# Side-chain swaps in a nanobody modelled against a KhpB-type protein

The target was the RNA-binding protein KhpB N-terminal domain-containing protein from Helicobacter pullorum.

Target sequence, possibly one domain of the protein: MKKIEAQSLEEALIEASKLYDCSIVDLDYEIIQNPKKGFLGFGKKNAIICAQPKNANSHHPKTTSTQNLHTQPPIKETTKDLSEISTHIQNELNELFQFLPYKISEIIVKPYDENTLYIKIDGEDSALLIGKEGYRYKAISYLIFNWINHVYGLMVRLEIAEFLKNQEEMIANYLIPTIENIKTYGKAQTKPLDGVLAHIAIKQLREQFPNKYISFRLNQDGERYIIINEFQH

Starting nanobody, numbered sequentially along the chain: QVQLQESGGGLVQAGGSLRLSCAASGNISRLLLMGWYRQAPGKEREFVAAITLFDITKYADSVKGRFTISRDNAKNTVYLQMNSLKPEDTAVYYCASGGGRYWGQGTQVTVSS

Backbone model:
């Protein structure tokens, strides 16, 4: 799947259909972020989706070498001094947030791994930056990721207070029986998950089971859940 | 290390307009917050306007409705459109990154009565 951002959901789906050269009805997609007007001019949200063709084999390596223009994104410049890049980003973020009307402590930026920066935001107004159901966290995370990925080709792990850590721990515990079912039966599904929780859950499952088909589905109430299966042959 | 260079200053009659430009060395997309400050003779440097990479703007009360800040990341340039100029707008105008971490050398704006 590839992330696509646009000002509206329709525009994001149209862009995905152009990227994969297929109709929108032939896309398998996940809505990561619904478009919204911002708060105080900050946190205006574009639509963000992850999309692929419905019959894509992105987890199958049997694709011939003629698909060497494949889905693996080019790793942008990562050979520069990550410490120097971290210091610059830290300065820029602290200056931005001093401009904004949030009471926060100094933002910390440091390398997380060779391709990822860790960013910690904390302070008195951190709950405002997280927002209801993590909505503002998701918007801020996307804006910071787009900036850093565009300029430096790096990934971002954003922590506001302990929100991300707490969500990851909650999902890891929730997924224990799902993981046992995958190990025992080769397949599983989750109960409905929403927002940040859904994103965390599918990432954890895909990291642990890279050889399984793992995707979102909709139930009859339009709620998303995760299904884990073997790839069809 | 960002270098900033202002241009577009000069002498203008009251009620007139000027457009200041600030060219940045390197990729201005690395800079989340850009702004304009000014310093009149014998006064401290004061905030005029700022713009973020996300097009959030802020203005000093003294210039609201008359001045407009914009940025063009493809051209590595920040602009200050100054309309309805007053003699009290006379100052050296400085382009700055962030809260003043990087500064240009300034451009003189003189508004005659």
């Amino acid at each position: 799947m590839k992330k696509i951002e646009a000002q509206s959901l329709e525009e994001a789906l149209i862009e995905a259909s152009k990227l994969y050269d297929c109709s929108i009805v032939d896309l398998d997609y996940e809505i990561i972020q619904n478009p919204k007007k911002g708060f105080l001019g900050f946190g205006k949200k574009n639509a963000i989706i992850c999309a692929q063709p419905k019959n894509a084999n992105s987890h199958h390596p049997k694709t011939t070498s003629t698909q060497n223009l494949h889905t693996q994104p080019p790793i942008k410049e990562t050979t520069k001094d990550l410490s120097e890049i971290s210091t610059h980003i830290q300065n820029e973020l602290n200056e931005l947030f001093q401009f904004l009307p949030y009471k926060i402590s100094e933002i910390i930026v440091k390398p997380y791994d060779e391709n990822t920066l860790y960013i910690k935001i904390d302070g008195e107004d951190s709950a405002l930056l997280i927002g209801k159901e993590g909505y503002r966290y998701k918007a801020i995370s996307y804006l910071i990721f787009n900036w850093i990925n565009h300029v430096y080709g790096l990934m971002v792990r954003l922590e506001i207070a302990e929100f991300l850590k707490n969500q990851e721990e909650m999902i890891a515990n929730y997924l224990i029986p799902t993981i046992e079912n995958i190990k025992t039966y080769g397949k599983a599904q989750t109960k409905p998950l929403d927002g940040v929780l859904a994103h965390i859950a599918i990432k954890q499952l895909r990291e642990q089971f890279p050889n399984k088909y793992i995707s979102f589905r909709l139930n009859q109430d339009g709620e998303r859940y995760i299904i884990i299966n073997e790839f069809q042959h | 290390q960002v270098q900033l260079q202002e241009s577009g200053g000069g002498l203008v009659q009251a009620g007139g307009s000027l457009r200041l430009s600030c060219a940045a060395s390197g990729n201005i997309s690395r800079l989340l917050l850009m702004g304009w400050y000014r310093q009149a003779p014998g006064k401290e440097r004061e905030f005029v306007a700022a713009i973020t990479l996300f097009d959030i703007t802020k203005y000093a009360d003294s210039v609201k409705g008359r001045f407009t800040i914009s940025r063009d990341n493809a051209k590595n340039t920040v602009y200050l459109q100054m309309n309805s100029l007053k003699p009290e707008d006379t100052a050296v105008y400085y382009c700055a990154s962030g809260g003043g971490r990087y500064w240009g050398q300034g451009t003189q704006v003189t508004v005659s009565s």

All structures and binding outcomes described here came from computational prediction, and none was measured.

Round 1. Predicted affinity after swapping the binder's Leu31 to Phe, Leu53 to Ile and Arg101 to Ser stood below that of the baseline, at this point the starting design. In CDR3, Arg101 had packed against the target's Asn91 and formed salt bridges with Glu92 and Glu95, whereas serine made no lasting contact. In CDR2, Ile53 only grazed the target's Trp147, on which leucine had rested, and the binder's Arg30 came away from the target's Val151. Phe31 in CDR1 did sit more fully against the target's His88 and Glu92. Removing a positive charge from an acidic patch was a plausible cost, although the swaps were not tested separately.

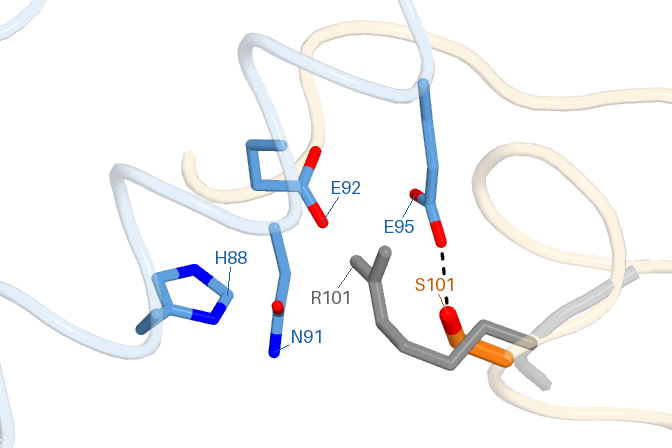
Arg101 to Ser beside the target's Asn91, Glu92 and Glu95, with the old side chain in gray, the new one in orange and target residues in blue. The close-ups each come from a single predicted structure, whose polar contacts are dashed; only those that persist from model to model count as bonds in the text.

Round 2. Versus the baseline, swapping Thr52 to Ala in CDR2 was predicted to bind worse. Threonine had packed against the target's Leu96 and Phe99; the smaller alanine hardly reached them, and the binder shifted. Its Leu53 and Phe54 found new contacts, but Ser29 and Leu32 lost their backbone hydrogen bonds to the target's Trp147 and Glu92. Threonine therefore seemed to fill a space that helped hold CDR1 in position.

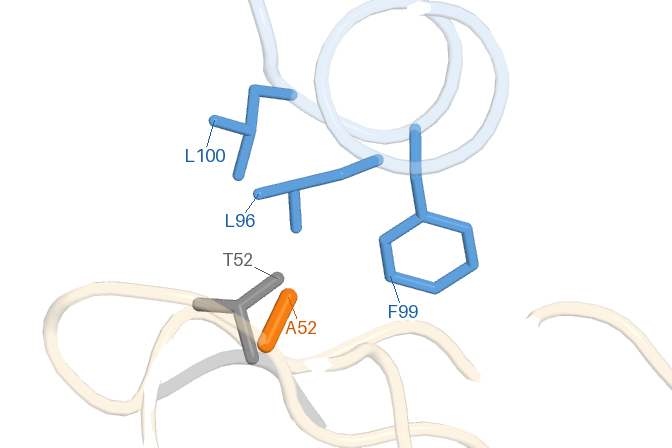
Thr52 to Ala near the target's Leu96, Phe99 and Leu100, with the old binder superimposed on the new pose.

Round 3. Swapping Arg30 to Asn, Leu32 to Tyr and Phe54 to Asn was computed to be strongly destabilizing for binding. The variant could not be placed reliably, so only the earlier contacts offered clues. Arg30 had hydrogen-bonded to the target's Tyr152 and, through the backbone, to His88. Leu32 had nestled among the target's Glu92, Leu93, Leu96 and Trp147, while Phe54 had lain against its Leu143. Tyrosine may have been too bulky for the leucine's site, and asparagine too short or polar for the other roles.

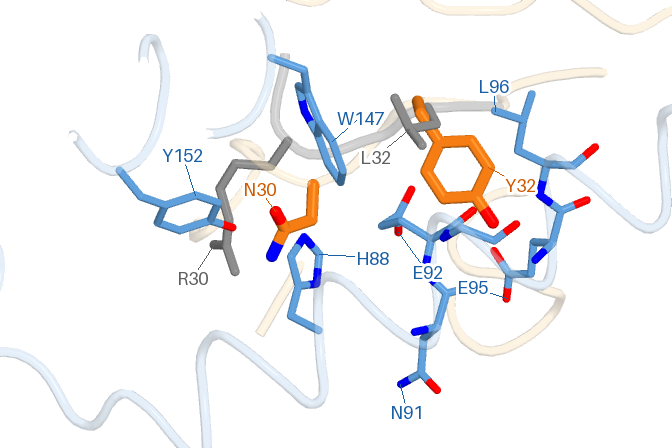
Leu32 to Tyr and Arg30 to Asn, overlaid on the baseline pose near the target's His88, Glu92, Leu96, Trp147 and Tyr152.

Round 4. With Arg30 to His, Leu32 to Tyr and Thr57 to Met installed, the nanobody was predicted to be a far inferior binder. Again no dependable pose emerged. Thr57 in CDR2 had only brushed the target's Phe99, leaving little contact to lose there. Suspicion fell more naturally on CDR1, where histidine lacked arginine's reach and tyrosine brought a large ring into a mostly nonpolar site.

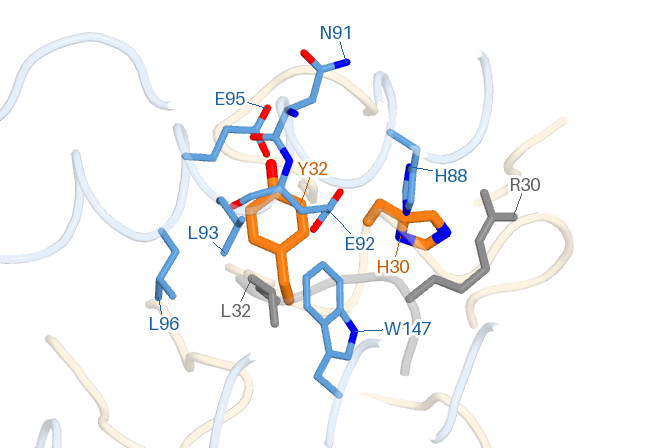
Leu32 to Tyr and Arg30 to His, overlaid on the baseline pose near the target's His88, Glu92, Leu93 and Trp147.

Round 5. Modelled affinity after swapping Arg30 to Ile, Leu31 to Phe and Ser97 to Asn fell below that of the baseline. The binder's placement was uncertain. Ser97 in CDR3 had made no persistent target contact, and Leu31 only a faint one. Isoleucine could not supply the side-chain hydrogen bond that Arg30 had made to the target's Tyr152, but an effect of Asn97 on loop shape was also possible.

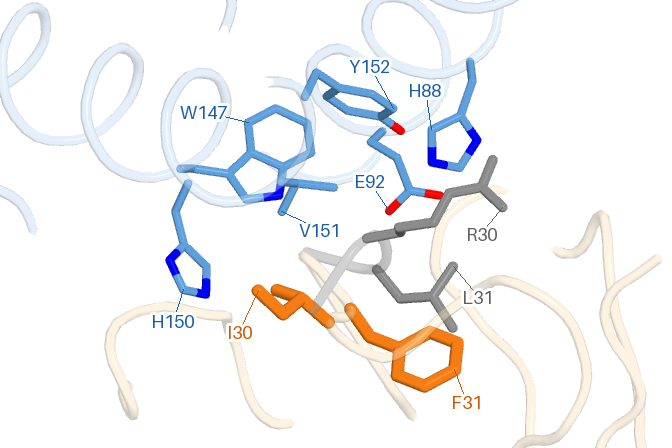
Arg30 to Ile and Leu31 to Phe, overlaid on the baseline pose near the target's His88, Glu92, Val151 and Tyr152.

Round 6. Compared with the baseline, the single swap of Leu33 to Arg was expected to bind far worse. This CDR1 leucine had packed on the target's Phe99, and without it the complex had no well-defined pose. Although the target's acidic Glu95 lay nearby, the position apparently suited a compact hydrophobic side chain better than a long, charged one.

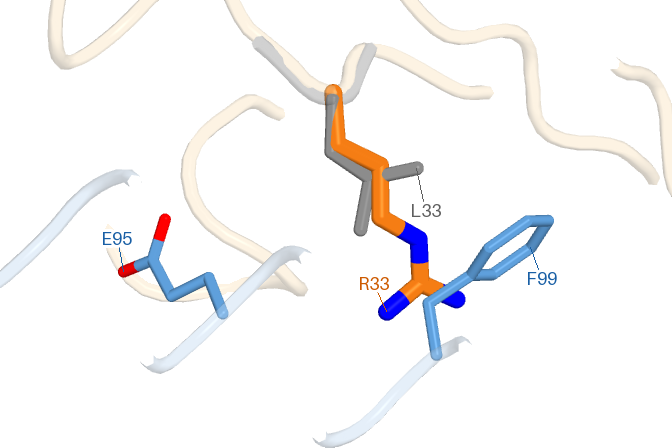
Leu33 to Arg, overlaid on the baseline pose beside the target's Glu95 and Phe99.

Round 7. Swapping Leu32 to Tyr, Ile56 to Val and Gly98 to Leu greatly destabilized binding in the prediction. No trustworthy arrangement was found. Ile56 in CDR2 had rested on the target's Phe42, and Gly98 in CDR3 had just skimmed its Glu95. Every variant carrying Tyr32 had now fared very poorly, consistent with crowding beside the target's Trp147, but that swap had never been made alone.

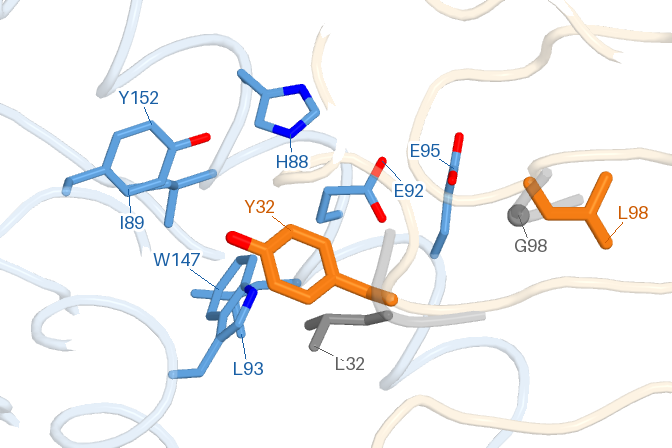
Leu32 to Tyr and Gly98 to Leu, overlaid on the baseline pose near the target's Glu92, Leu93, Glu95 and Trp147.

Round 8. Once Thr52 was swapped to Leu, the model indicated a much poorer binder. The variant did not settle into a clear pose. Leucine might seem well matched to the target's Leu96 and Phe99, against which threonine had packed, but it probably needed more room than was available. Taken with the alanine result, this suggested a narrow tolerance for size.

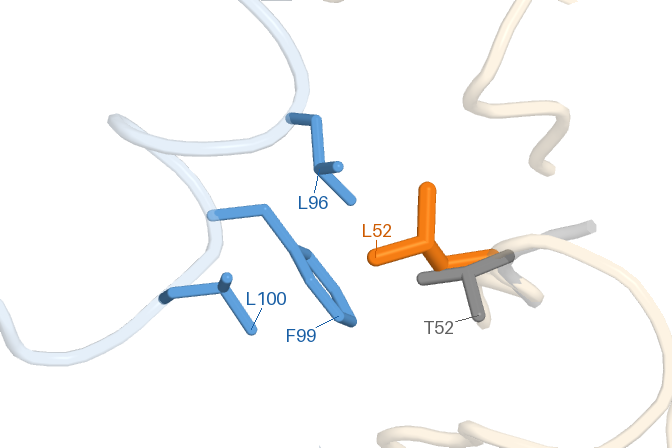
Thr52 to Leu, overlaid on the baseline pose near the target's Leu96, Phe99 and Leu100.

Round 9. Computed affinity after swapping Arg30 to Tyr, Leu53 to Tyr and Gly98 to Val lay far below that of the baseline. The new contacts could not be read with confidence. Rigid rings had replaced the binder's partners for the target's Val151 and Trp147, and a branched residue had replaced a flexible glycine. Any of these changes could have disturbed the fit.

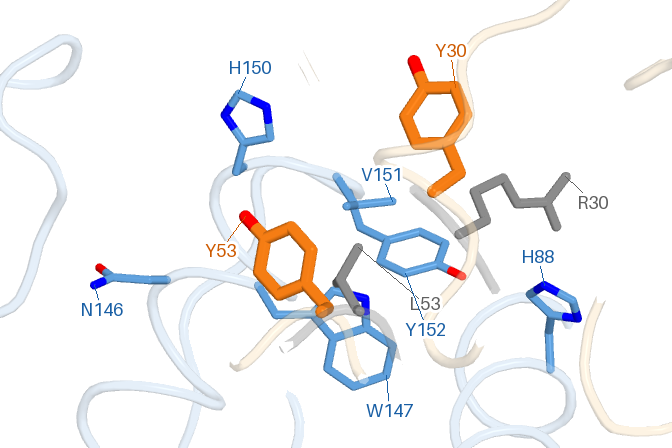
Arg30 to Tyr and Leu53 to Tyr near the target's His88, Trp147, Val151 and Tyr152.

Round 10. Against the baseline, swapping Leu32 to Pro, Leu33 to Gly and Thr52 to Lys gave far worse predicted binding. No convincing pose remained. The original residues had together covered the target's Leu93, Leu96, Phe99 and Trp147. Proline lacks the backbone NH that may have underlain Leu32's hydrogen bond to the target's Glu92, glycine offers no side chain for packing, and lysine brought charge to a nonpolar patch. Their individual effects could not be separated.

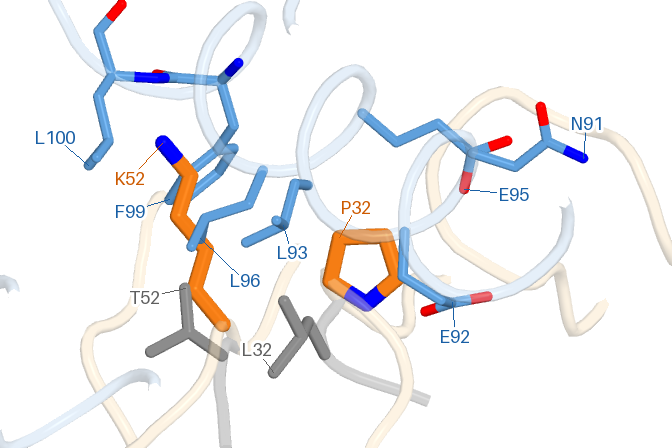
Leu32 to Pro and Thr52 to Lys, overlaid on the baseline pose near the target's Glu92, Leu93, Leu96 and Phe99.

Round 11. Swapping Leu31 to Phe, Ala50 to Gly and Gly99 to Leu was computed to be strongly stabilizing for binding. The binder's Gly99 in CDR3 had scarcely met the target's Glu95; leucine packed against both Glu95 and Gln98 and made a backbone hydrogen bond to Glu95. Phe31 turned a glancing contact with the target's His88 and Glu92 into firm packing. In CDR2, Gly50 largely gave up alanine's contact with the target's Phe99, but the framework residue Phe47 now packed on that ring, perhaps using the freed space. The binder's Arg30 lost its packing on the target's Val151. Broader coverage of the helical surface probably explained the gain, though no swap could be credited alone, and Phe31 had also appeared in poorer variants. All three swaps were carried forward as the new baseline.

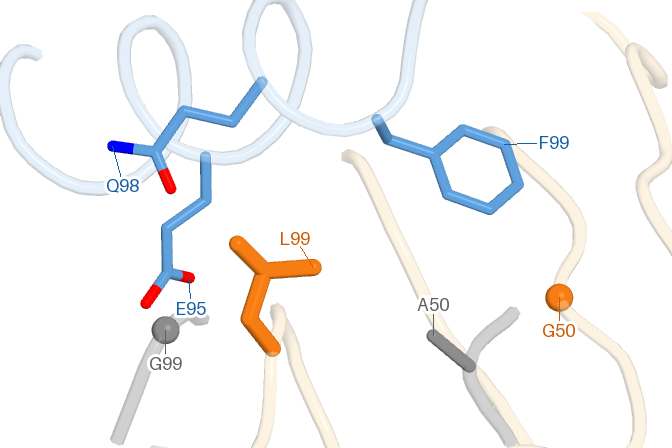
Gly99 to Leu and Ala50 to Gly beside the target's Glu95, Gln98 and Phe99.

Round 12. With Gly98 swapped to Pro, the nanobody was expected to be far inferior to the new baseline as a binder. Glycine had made only marginal contact with the target's Glu95, yet the variant could not be positioned with any certainty. Glycine's flexibility or small size may have allowed CDR3 to lie against the helix, an inference that also fitted the earlier variants containing Leu98 and Val98.

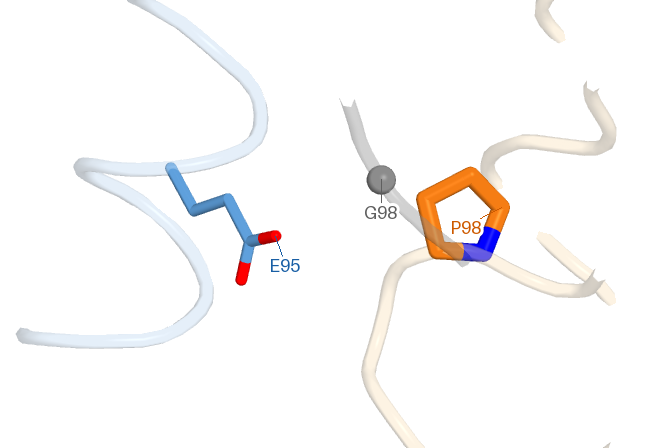
Gly98 to Pro beside the target's Glu95.

Round 13. After Thr52 was swapped to Gln, predicted affinity stood far below that of the baseline. The binder adopted a different pose, with glutamine against the target's Phe42 and Leu100 instead of Leu96 and Phe99. Like leucine and lysine, glutamine is longer than threonine, and it probably did not fit the original site.

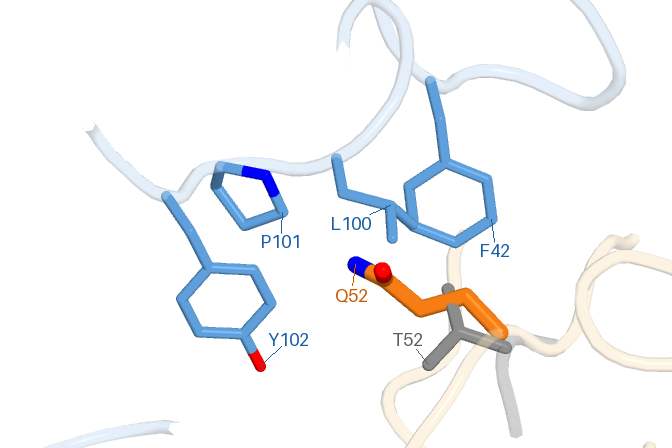
Thr52 to Gln near the target's Phe42, Leu100, Pro101 and Tyr102, with the old binder superimposed on the new pose.

Round 14. Relative to the baseline, swapping Leu33 to Met was modelled as binding worse. Methionine kept the contact with the target's Phe99 and also reached Glu95 and Leu96, so the contacts did not account for the decline. Leucine's branched, less flexible side chain may simply have fitted better.

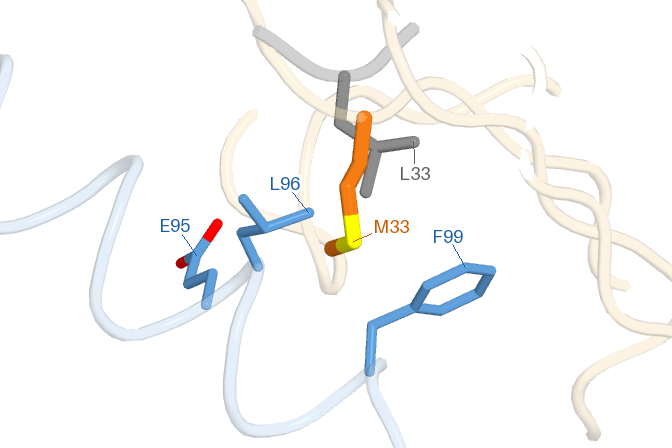
Leu33 to Met beside the target's Glu95, Leu96 and Phe99.

Round 15. Swapping Ile28 to Leu in CDR1 was predicted to stabilize binding. Neither side chain made sustained contact with the target, leaving no direct explanation at the interface. An indirect effect on the shape of CDR1 was conceivable. The swap was kept, and this variant became the baseline.

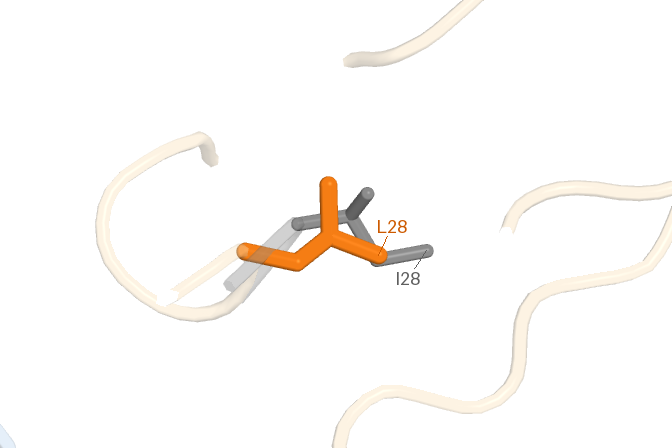
Ile28 to Leu, with no target residue close enough to be drawn.

Round 16. With Arg30 to Lys, Leu99 to Ser and Arg101 to Pro in place, the computation pointed to a far inferior binder. Lys30 preserved the backbone hydrogen bond to the target's His88 and added packing on Val151. In CDR3, however, Leu99 had lain across the target's Glu95, Gln98 and Phe99, whereas serine only brushed Glu95. Pro101 retained neither arginine's packing on the target's Asn91 nor its salt bridges to Glu92 and Glu95. The CDR3 losses were thus the likelier cause.

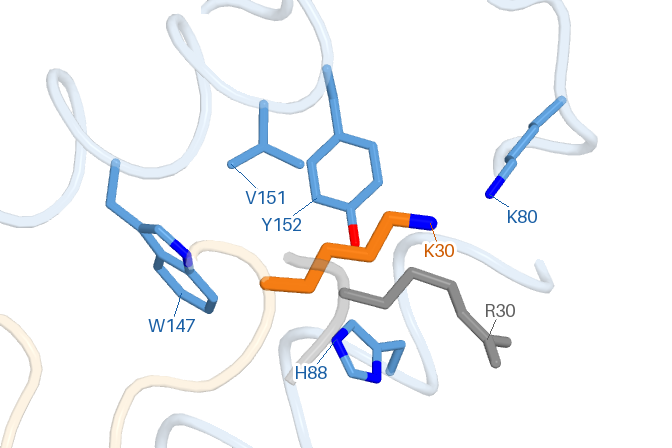
Arg30 to Lys near the target's His88, Trp147, Val151 and Tyr152.

The best design overall was that of round 15, which carried Ile28 to Leu, Leu31 to Phe, Ala50 to Gly and Gly99 to Leu. It was predicted to bind far better than the starting nanobody, with a confidently modelled interface.

Final sequence: QVQLQESGGGLVQAGGSLRLSCAASGNLSRFLLMGWYRQAPGKEREFVAGITLFDITKYADSVKGRFTISRDNAKNTVYLQMNSLKPEDTAVYYCASGLGRYWGQGTQVTVSS

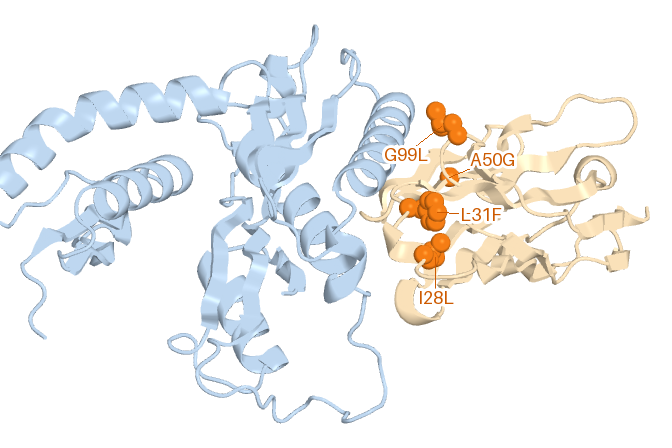
The whole final complex, with the target in pale blue, the binder in pale orange and side chains that differ from the start as orange spheres.

The predictions favored a binder that covered the target's helical hydrophobic surface with closely fitting side chains. The binder's Leu32 sat among the target's Leu93, Leu96 and Trp147, while Leu53 and Phe54 met the target's Trp147 and Leu143. The target's Phe99 was surrounded by the binder's Leu33, Phe47, Thr52, Lys58 and Leu99, with Ile56 on the neighboring target residue Leu100. At the polar edge, the preferred design placed Phe31 against the target's His88 and Glu92 and a positive charge, Arg101, against Glu92 and Glu95. Backbone hydrogen bonds from the binder's Ser29, Arg30 and Leu32 secured CDR1.

Single swaps argued for leucine at binder positions 28 and 33, and against proline at 98 or either shrinking or lengthening Thr52. Combined swaps argued, less directly, against tyrosine or proline at 32, other replacements of Gly98, and removing Leu99 or Arg101. Overall, the predictions favored extending packing at the rim while preserving the size and character of the side chains in the core.